Fitting a Minibinder to Cytidine Deaminase

The surface our binder covers on cytidine deaminase is mostly loops, with some helix, and it mixes aromatic rings with polar and charged side chains. The structures and outcomes here are all computed, not measured, so any effect on binding is a model's prediction.

The target: MTDLPHVHDAEPRPGEGTDQGGTAVGPSVDWDALRDAAREIMTRAYAPYSGFPVGAAALVDDGRVVVGCNVENAAYGVTLCAECSLVSSLVGTGGGRLVAFACVDGHGATLMPCGRCRQLLWEHGGPDLLVDTVRGIKTMRDVLPDAFGPEDLEERS

The starting binder, our first lead: GPIDYNNLTEEQIERLLEIASAQAEVNYGMTPEQFYRMADRIIAEYEADGKTESDAVYYIMREVMQ

Structure prediction before any mutation:
């Protein structure tokens, strides 16, 4: 009853035999394991002001799983999203490219990354990054169709 | 401590919207004026649909806090 992925022919396919209910294509991802990692780190979130903990987990192209949780601050704008600590951990533990991402709230329910966090994830995963969404597995291209690249972003005075 | 998002008080709603406004500014580039216009619209839509202000605020938090 646990850990039973779909088995497919040996043909190279964008996605493996695991049907996560999405339309995205990509490498084989154990989405239940990724969601469980996100739920686990969510329990360590620092969210005393909102009571809204968030946990995130991502699979890296070298097989690592990196995680992050939100860290609130009394100065609310200083709050770090779960994606912020996740990307910091990615870079700090050796870098690489994000290939799959999941994010959950305090009930363990799937969340969509916010606008800033979509840009963070785009920067480190690109258009083919698989994202667990409330409407199934999608690519970052589908989630952020007019993506900002570093060359498109302009900080105003 | 845990906030019961099913039964938010008016004071809790005000506080949560302040938190959400700050997060919307950082996460979406939304000014406080834009945020509160959006929040007021969402609350009105939820209540017109027979849902509560607490339901609307929970939805808003899911959108801006991730």
């Amino acid at each position: 009853m646990t850990d039973l992925p779909h088995v497919h022919d040996a043909e190279p396919r964008p996605g493996e035999g695991t049907d996560q209910g999405g339309t995205a294509v990509g490498p084989s991802v154990d989405w239940d394991a990724l969601r469980d990692a996100a739920r686990e780190i969510m329990t360590r979130a620092y969210a005393p002001y909102s009571g809204f903990p968030v946990g995130a987990a991502a699979l890296v192209d070298d097989g690592r799983v990196v995680v992050g949780c939100n860290v609130e601050n009394a100065a609310y704008g200083v709050t770090l999203c779960a994606e912020c600590s996740l990307v910091s951990s990615l870079v700090g533990t050796g870098g690489g490219r994000l290939v799959a991402f999941a994010c959950v709230d305090g009930h363990g329910a799937t969340l969509m990354p916010c606008g800033r966090c979509r840009q963070l994830l785009w920067e480190h995963g690109g258009p083919d990054l698989l994202v667990d969404t409330v409407r199934g597995i999608k690519t970052m291209r589908d989630v952020l169709p007019d993506a900002f690249g570093p060359e498109d972003l302009e900080e105003r005075s | 401590g845990p906030i019961d998002y099913n039964n938010l008080t008016e004071e809790q709603i005000e506080r949560l919207l302040e938190i959400a406004s700050a997060q919307a500014e950082v996460n979406y580039g939304m000014t406080p004026e834009q945020f509160y216009r959006m929040a007021d619209r969402i609350i009105a839509e939820y209540e017109a649909d027979g849902k509560t202000e607490s339901d609307a605020v929970y939805y808003i938090m899911r959108e801006v806090m991730q």

The binder has three helices, and each candidate makes its replacements in the current lead.

1. We begin with L16F and I19V in helix 1 and E63D in helix 3, and the candidate ranks worse. F16 adds target Y49 to its contact with S50, V19 keeps isoleucine's partners, and D63 loses a faint touch on target C114. The smaller valine may fill its space less well, but the contacts offer no clear cause.

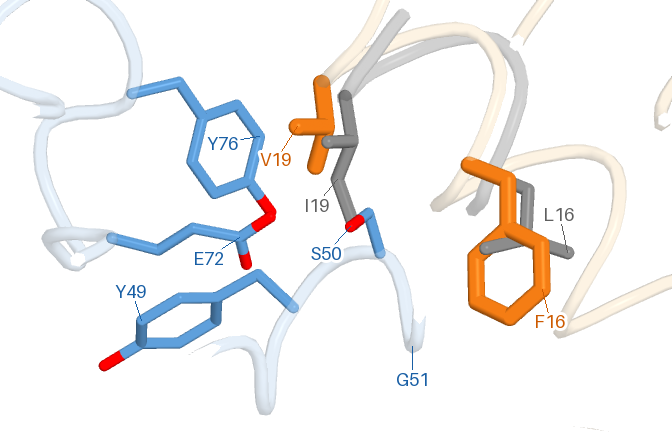
I19V and L16F near target Y49, S50 and Y76, with old side chains gray, new ones orange and target residues blue. Each close-up shows one of several predicted models, with close polar atoms joined by dashes; the text goes by what most predictions agree on, which may be fewer bonds.

2. Next come I19Y and E63W, which fall far behind in the prediction. Y19 keeps the packing on target Y49, S50 and Y76 and adds hydrogen bonds to E72 and T79, while W63 finds no steady partner. Enclosing a hydroxyl or exposing a large ring could be costly, but the contacts alone do not explain the drop.

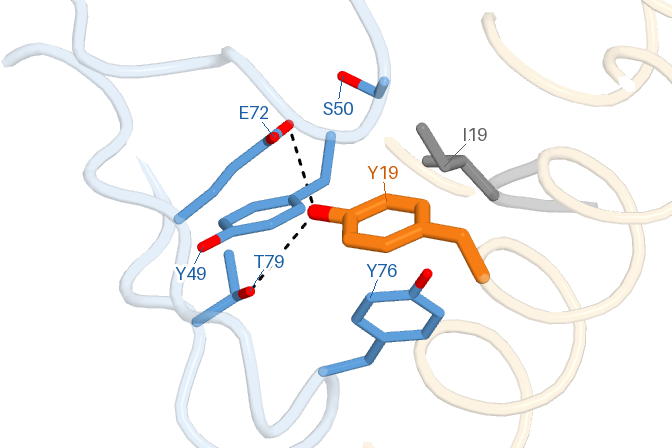
I19Y among target Y49, S50, E72, Y76 and T79.

3. M65F and Q66R, at the end of helix 3 and just beyond, are predicted to diminish binding. F65 spreads from target F52 onto S50 and E72. R66 trades target C81 for V54, L111, C114 and a salt bridge with E83. Extra contacts need not mean a better fit, and these bulkier residues may crowd the site.

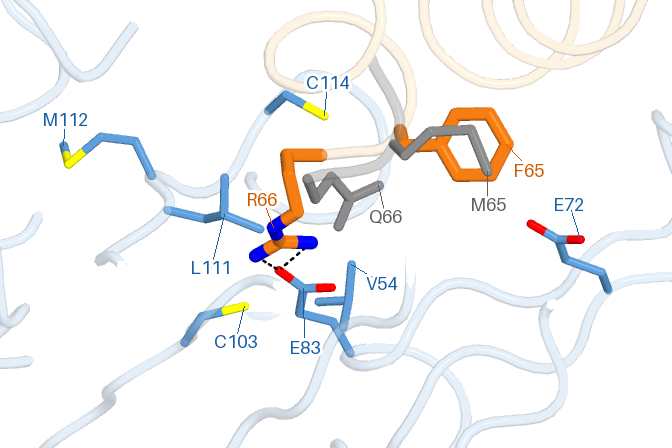
Q66R and M65F with target V54, E72, E83, L111 and C114.

4. With A22E and N27R in helix 1 and A44E in helix 2, the design ranks worse. E22 gains a hydrogen bond to the backbone of target G77, and position 44 stays off the interface. But where N27 packs on target C114 and hydrogen-bonds to R116, arginine only grazes them. A long, positive side chain probably suits that spot poorly.

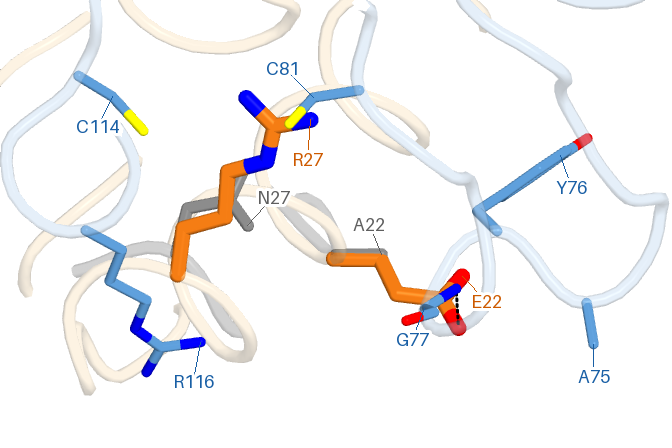
N27R and A22E near target Y76, G77, C114 and R116, with the old binder overlaid on the new pose.

5. Now take I3V and Y5R in the opening loop, with Y58F in helix 3. They rank far worse, and the model cannot place the binder reliably. In the lead, I3 and Y5 hold target S50, Y5 and Y58 pack on target F52, and Y58 hydrogen-bonds to target D105 and H107. Losing Y5's ring and Y58's hydroxyl plausibly loosens that grip.

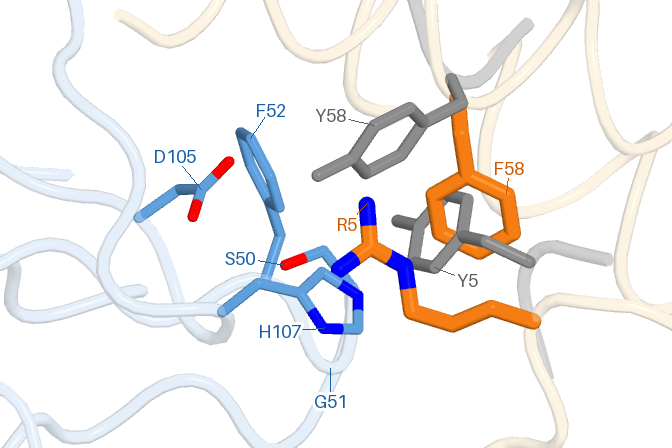
Y5R and Y58F around target S50, F52, D105 and H107.

6. Pairing I3S with R62Y in helix 3 is predicted to diminish binding sharply, leaving the pose uncertain. The lead's R62 lies against target F52 and L111, forms a salt bridge with D105 and hydrogen-bonds to the T110 backbone. Tyrosine cannot supply that charge, and serine offers less packing than I3, so either could contribute.

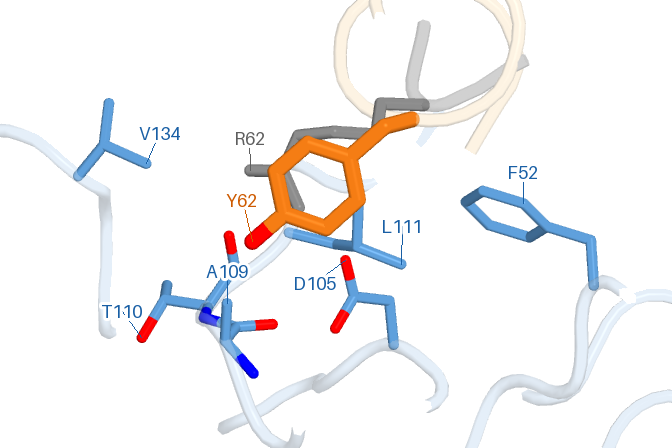
R62Y near target F52, D105, T110 and L111, with the variant overlaid on the earlier pose.

7. Q23Y in helix 1, together with M65F, comes out behind in the prediction. Both rings keep the old partners, target T79 and F52 respectively. Nearby, however, binder V26 and N27 lose some of their hold on target R116 and C114, suggesting that added bulk nudges helix 1.

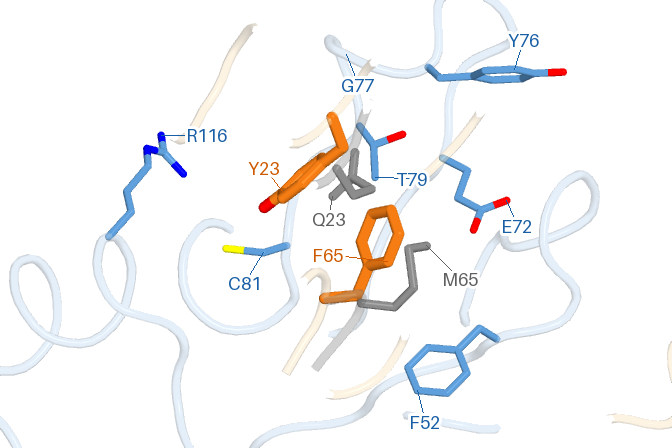
Q23Y and M65F with target F52, T79 and R116.

8. The candidate carrying Q23L and R62E ranks worse. L23 still rests on target T79, and E62 on F52 and L111. But the salt bridge to target D105 gives way to neighboring negative charges, and their repulsion is the likeliest penalty.

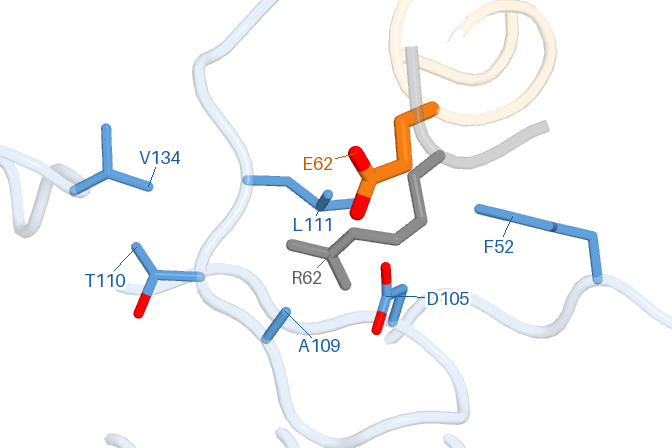
R62E beside target F52, D105 and L111.

9. L16M and A22L, both in helix 1, land far behind in the prediction, with no dependable placement. In the lead, L16 meets target S50 and A22 sits against Y76. Leucine may be too bulky there, although glutamate was accommodated earlier and L16M could share the blame.

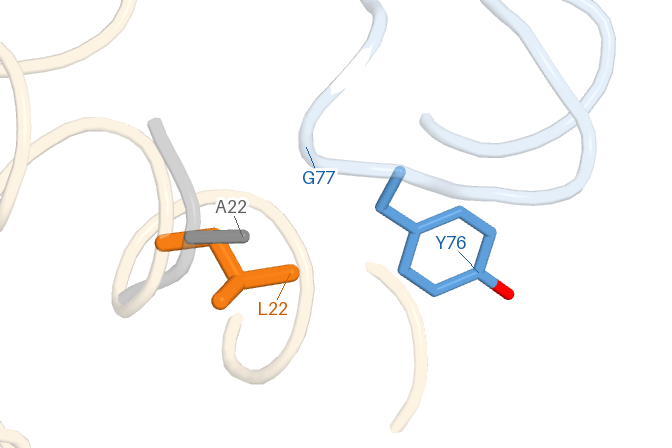
A22L next to target Y76 and G77.

10. I19F with E63Q ranks better and becomes the current lead. F19 keeps isoleucine's partners and reaches target E72 and T79, without tyrosine's hydroxyl. Q63 sheds a negative charge and moves from grazing target C114 to packing on L4. Either replacement could be responsible.

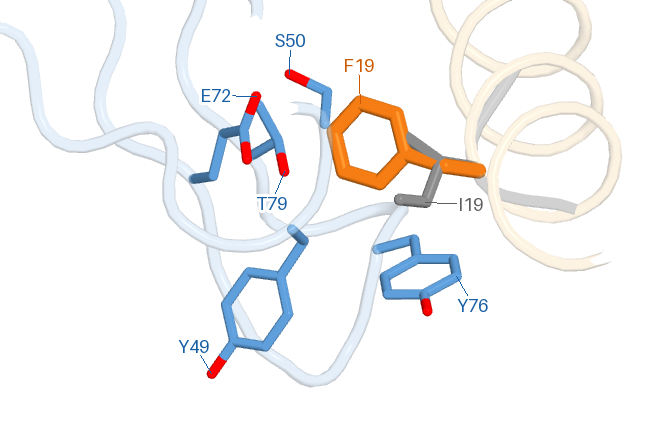
I19F among target Y49, S50, E72, Y76 and T79, with the old binder overlaid on the new pose.

11. K51Y, in the loop before helix 3, and the terminal Q66P are predicted to boost binding, and both carry forward. Position 51 has no lasting target contact before or after. Q66, by now against target E83, P113 and C114, becomes a proline that packs on L111 and M112 and makes a backbone hydrogen bond with C114. Its rigid ring may steady the tail, though K51Y could help indirectly.

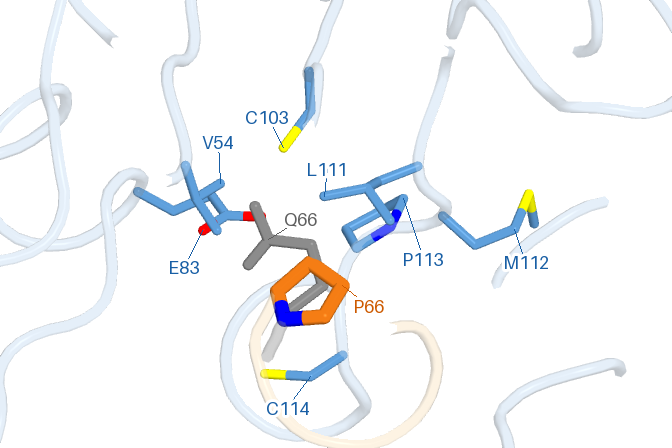
Q66P beside target E83, L111, M112, P113 and C114.

12. Y28A in helix 1 and E45N in helix 2 come out behind in the prediction. Y28 covers target C114, G115 and F148, and alanine reaches none of them. Since neither residue at 45 holds the target, the missing ring is the more probable cause.

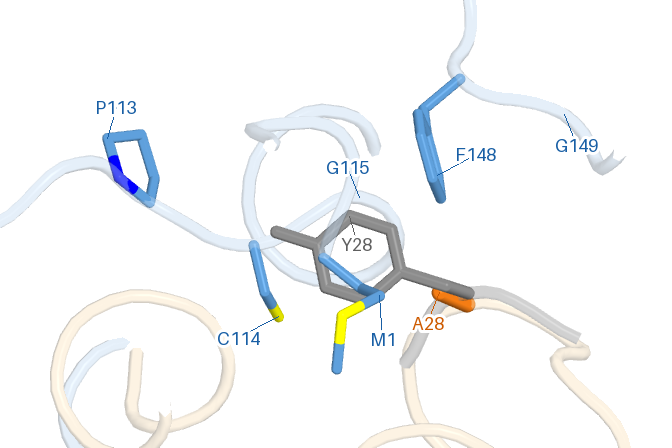
Y28A near target C114, G115 and F148.

13. When we combine E18D in helix 1 with R62N, the design ranks far worse. D18 packs on target Y76, which glutamate only brushes. N62 keeps target L111 but loses F52, the D105 salt bridge and the T110 hydrogen bond, and binder V26 and N27 loosen on target R116. This position seems to need both reach and positive charge.

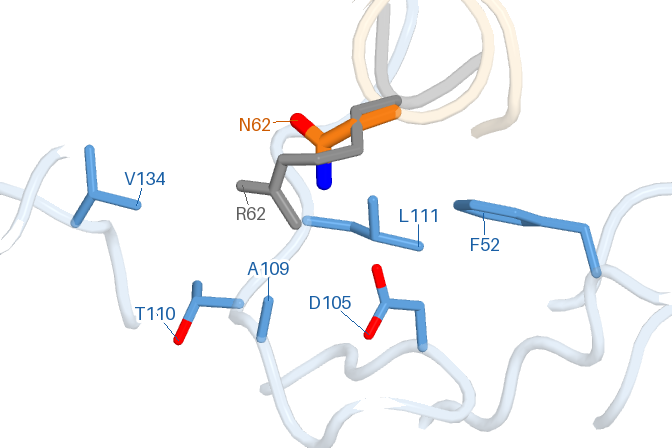
R62N with target F52, D105, T110 and L111.

14. R37N in helix 2, alongside Y58K, is predicted to diminish binding. N37 gives up a salt bridge with target E154, and K58 loses tyrosine's hold on target F52, D105 and H107. New salt bridges to target D3 and R13 apparently fail to compensate.

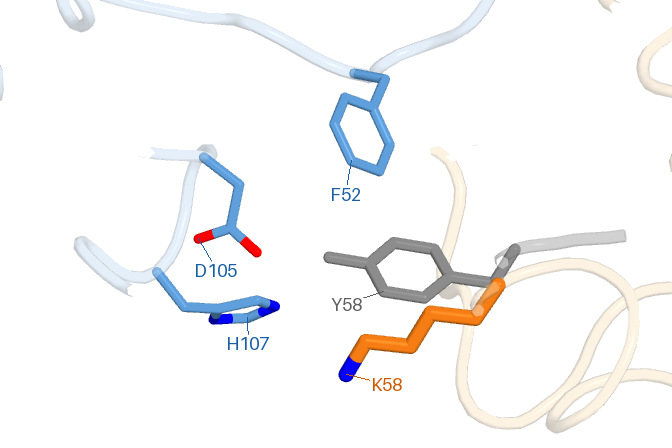
Y58K near target F52, D105 and H107.

15. N6D in the opening loop, with F19I, comes out about level in the prediction, so the current lead stays. Position 6 remains off the interface. I19 gives up target E72 and T79 but keeps Y49, S50 and Y76. This suggests the ring is dispensable and that E63Q may have mattered in candidate 10.

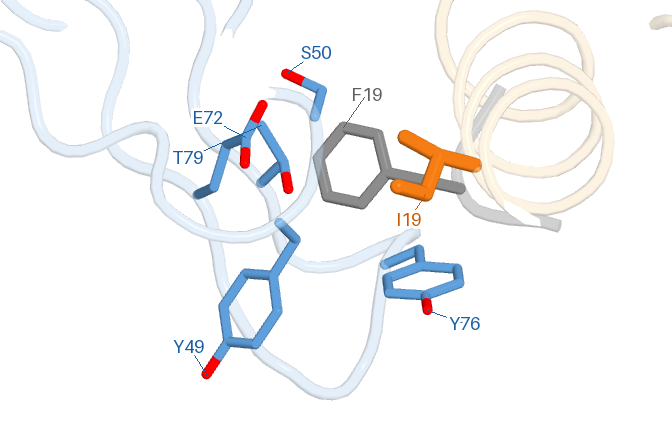
F19I among target Y49, S50, E72, Y76 and T79.

16. Here F19I joins Q23M and, in helix 2, M38A. The candidate ranks better and takes over as the current lead. I19 again keeps target Y49, S50 and Y76, while M23 stays on T79 but loses glutamine's hydrogen bond to the Y76 backbone. The pose shifts: position 38 moves from target L153 to D3, and binder I42 meets target L4. Flexible methionine and small alanine may allow a closer fit, but neither is tested alone.

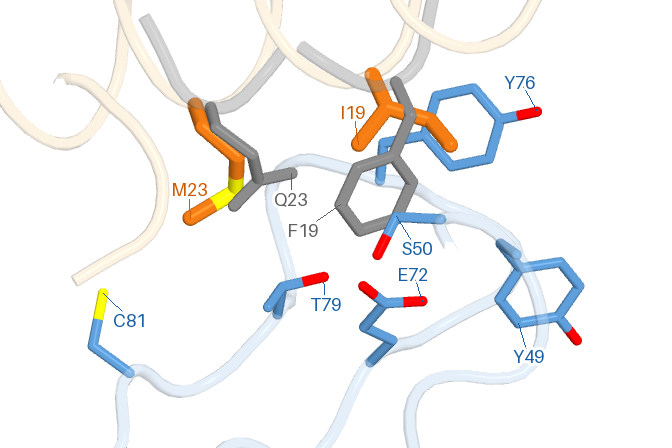
F19I and Q23M with target Y49, S50, Y76 and T79.

17. M23D and Y58N rank far worse, and the model settles on no trustworthy arrangement. Aspartate puts a charge where methionine packs on target T79. Asparagine is probably too short to reproduce tyrosine's packing on target F52 and its hydrogen bonds to D105 and H107.

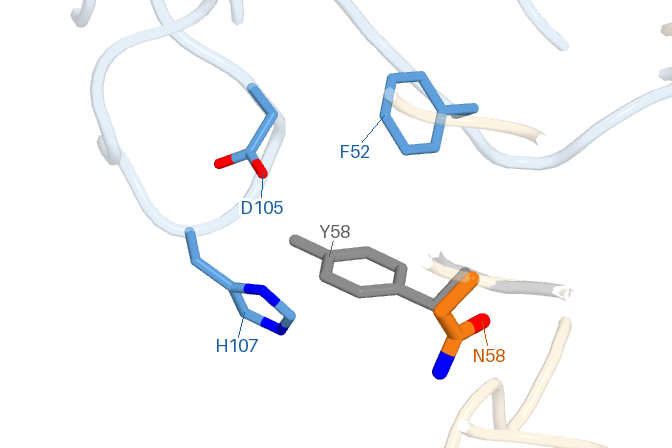
Y58N near target F52, D105 and H107, with the variant overlaid on the earlier pose.

The best design overall is candidate 16, which ranks far better than the start and has a confidently predicted interface. It carries Q23M, M38A, K51Y, E63Q and Q66P, with isoleucine restored at 19.

The final binder: GPIDYNNLTEEQIERLLEIASAMAEVNYGMTPEQFYRAADRIIAEYEADGYTESDAVYYIMRQVMP

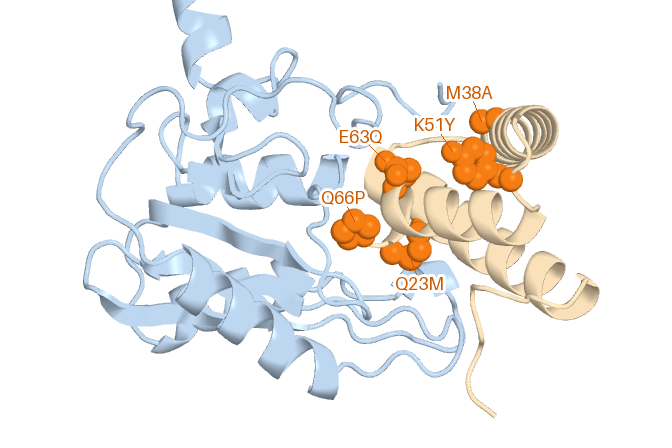
The final complex, with the target pale blue, the binder pale orange and side chains that differ from the start as orange spheres.

So what does this target want? Replacements always come in groups, so these preferences are inferences. The predictions favor surrounding target F52 with binder Y5, Y58, M61, R62 and M65. Position 58 appears to need a ring with a hydroxyl for target D105 and H107, and 62 a long, positive side chain for D105.

Along helix 1, they favor isoleucine or phenylalanine at 19 against target Y49, S50 and Y76, alanine at 22, methionine at 23 on T79, asparagine at 27 for R116, and a ring at 28 over C114 and G115. The leading design also has neutral glutamine at 63, proline at 66 beside target L111 and M112, and helix 2 resting on target D3 and L4.

They disfavor giving up Y58 or R62, stripping the ring from 28, and putting larger side chains at 22, 27 or 65. Added contacts alone do not make a design rank better.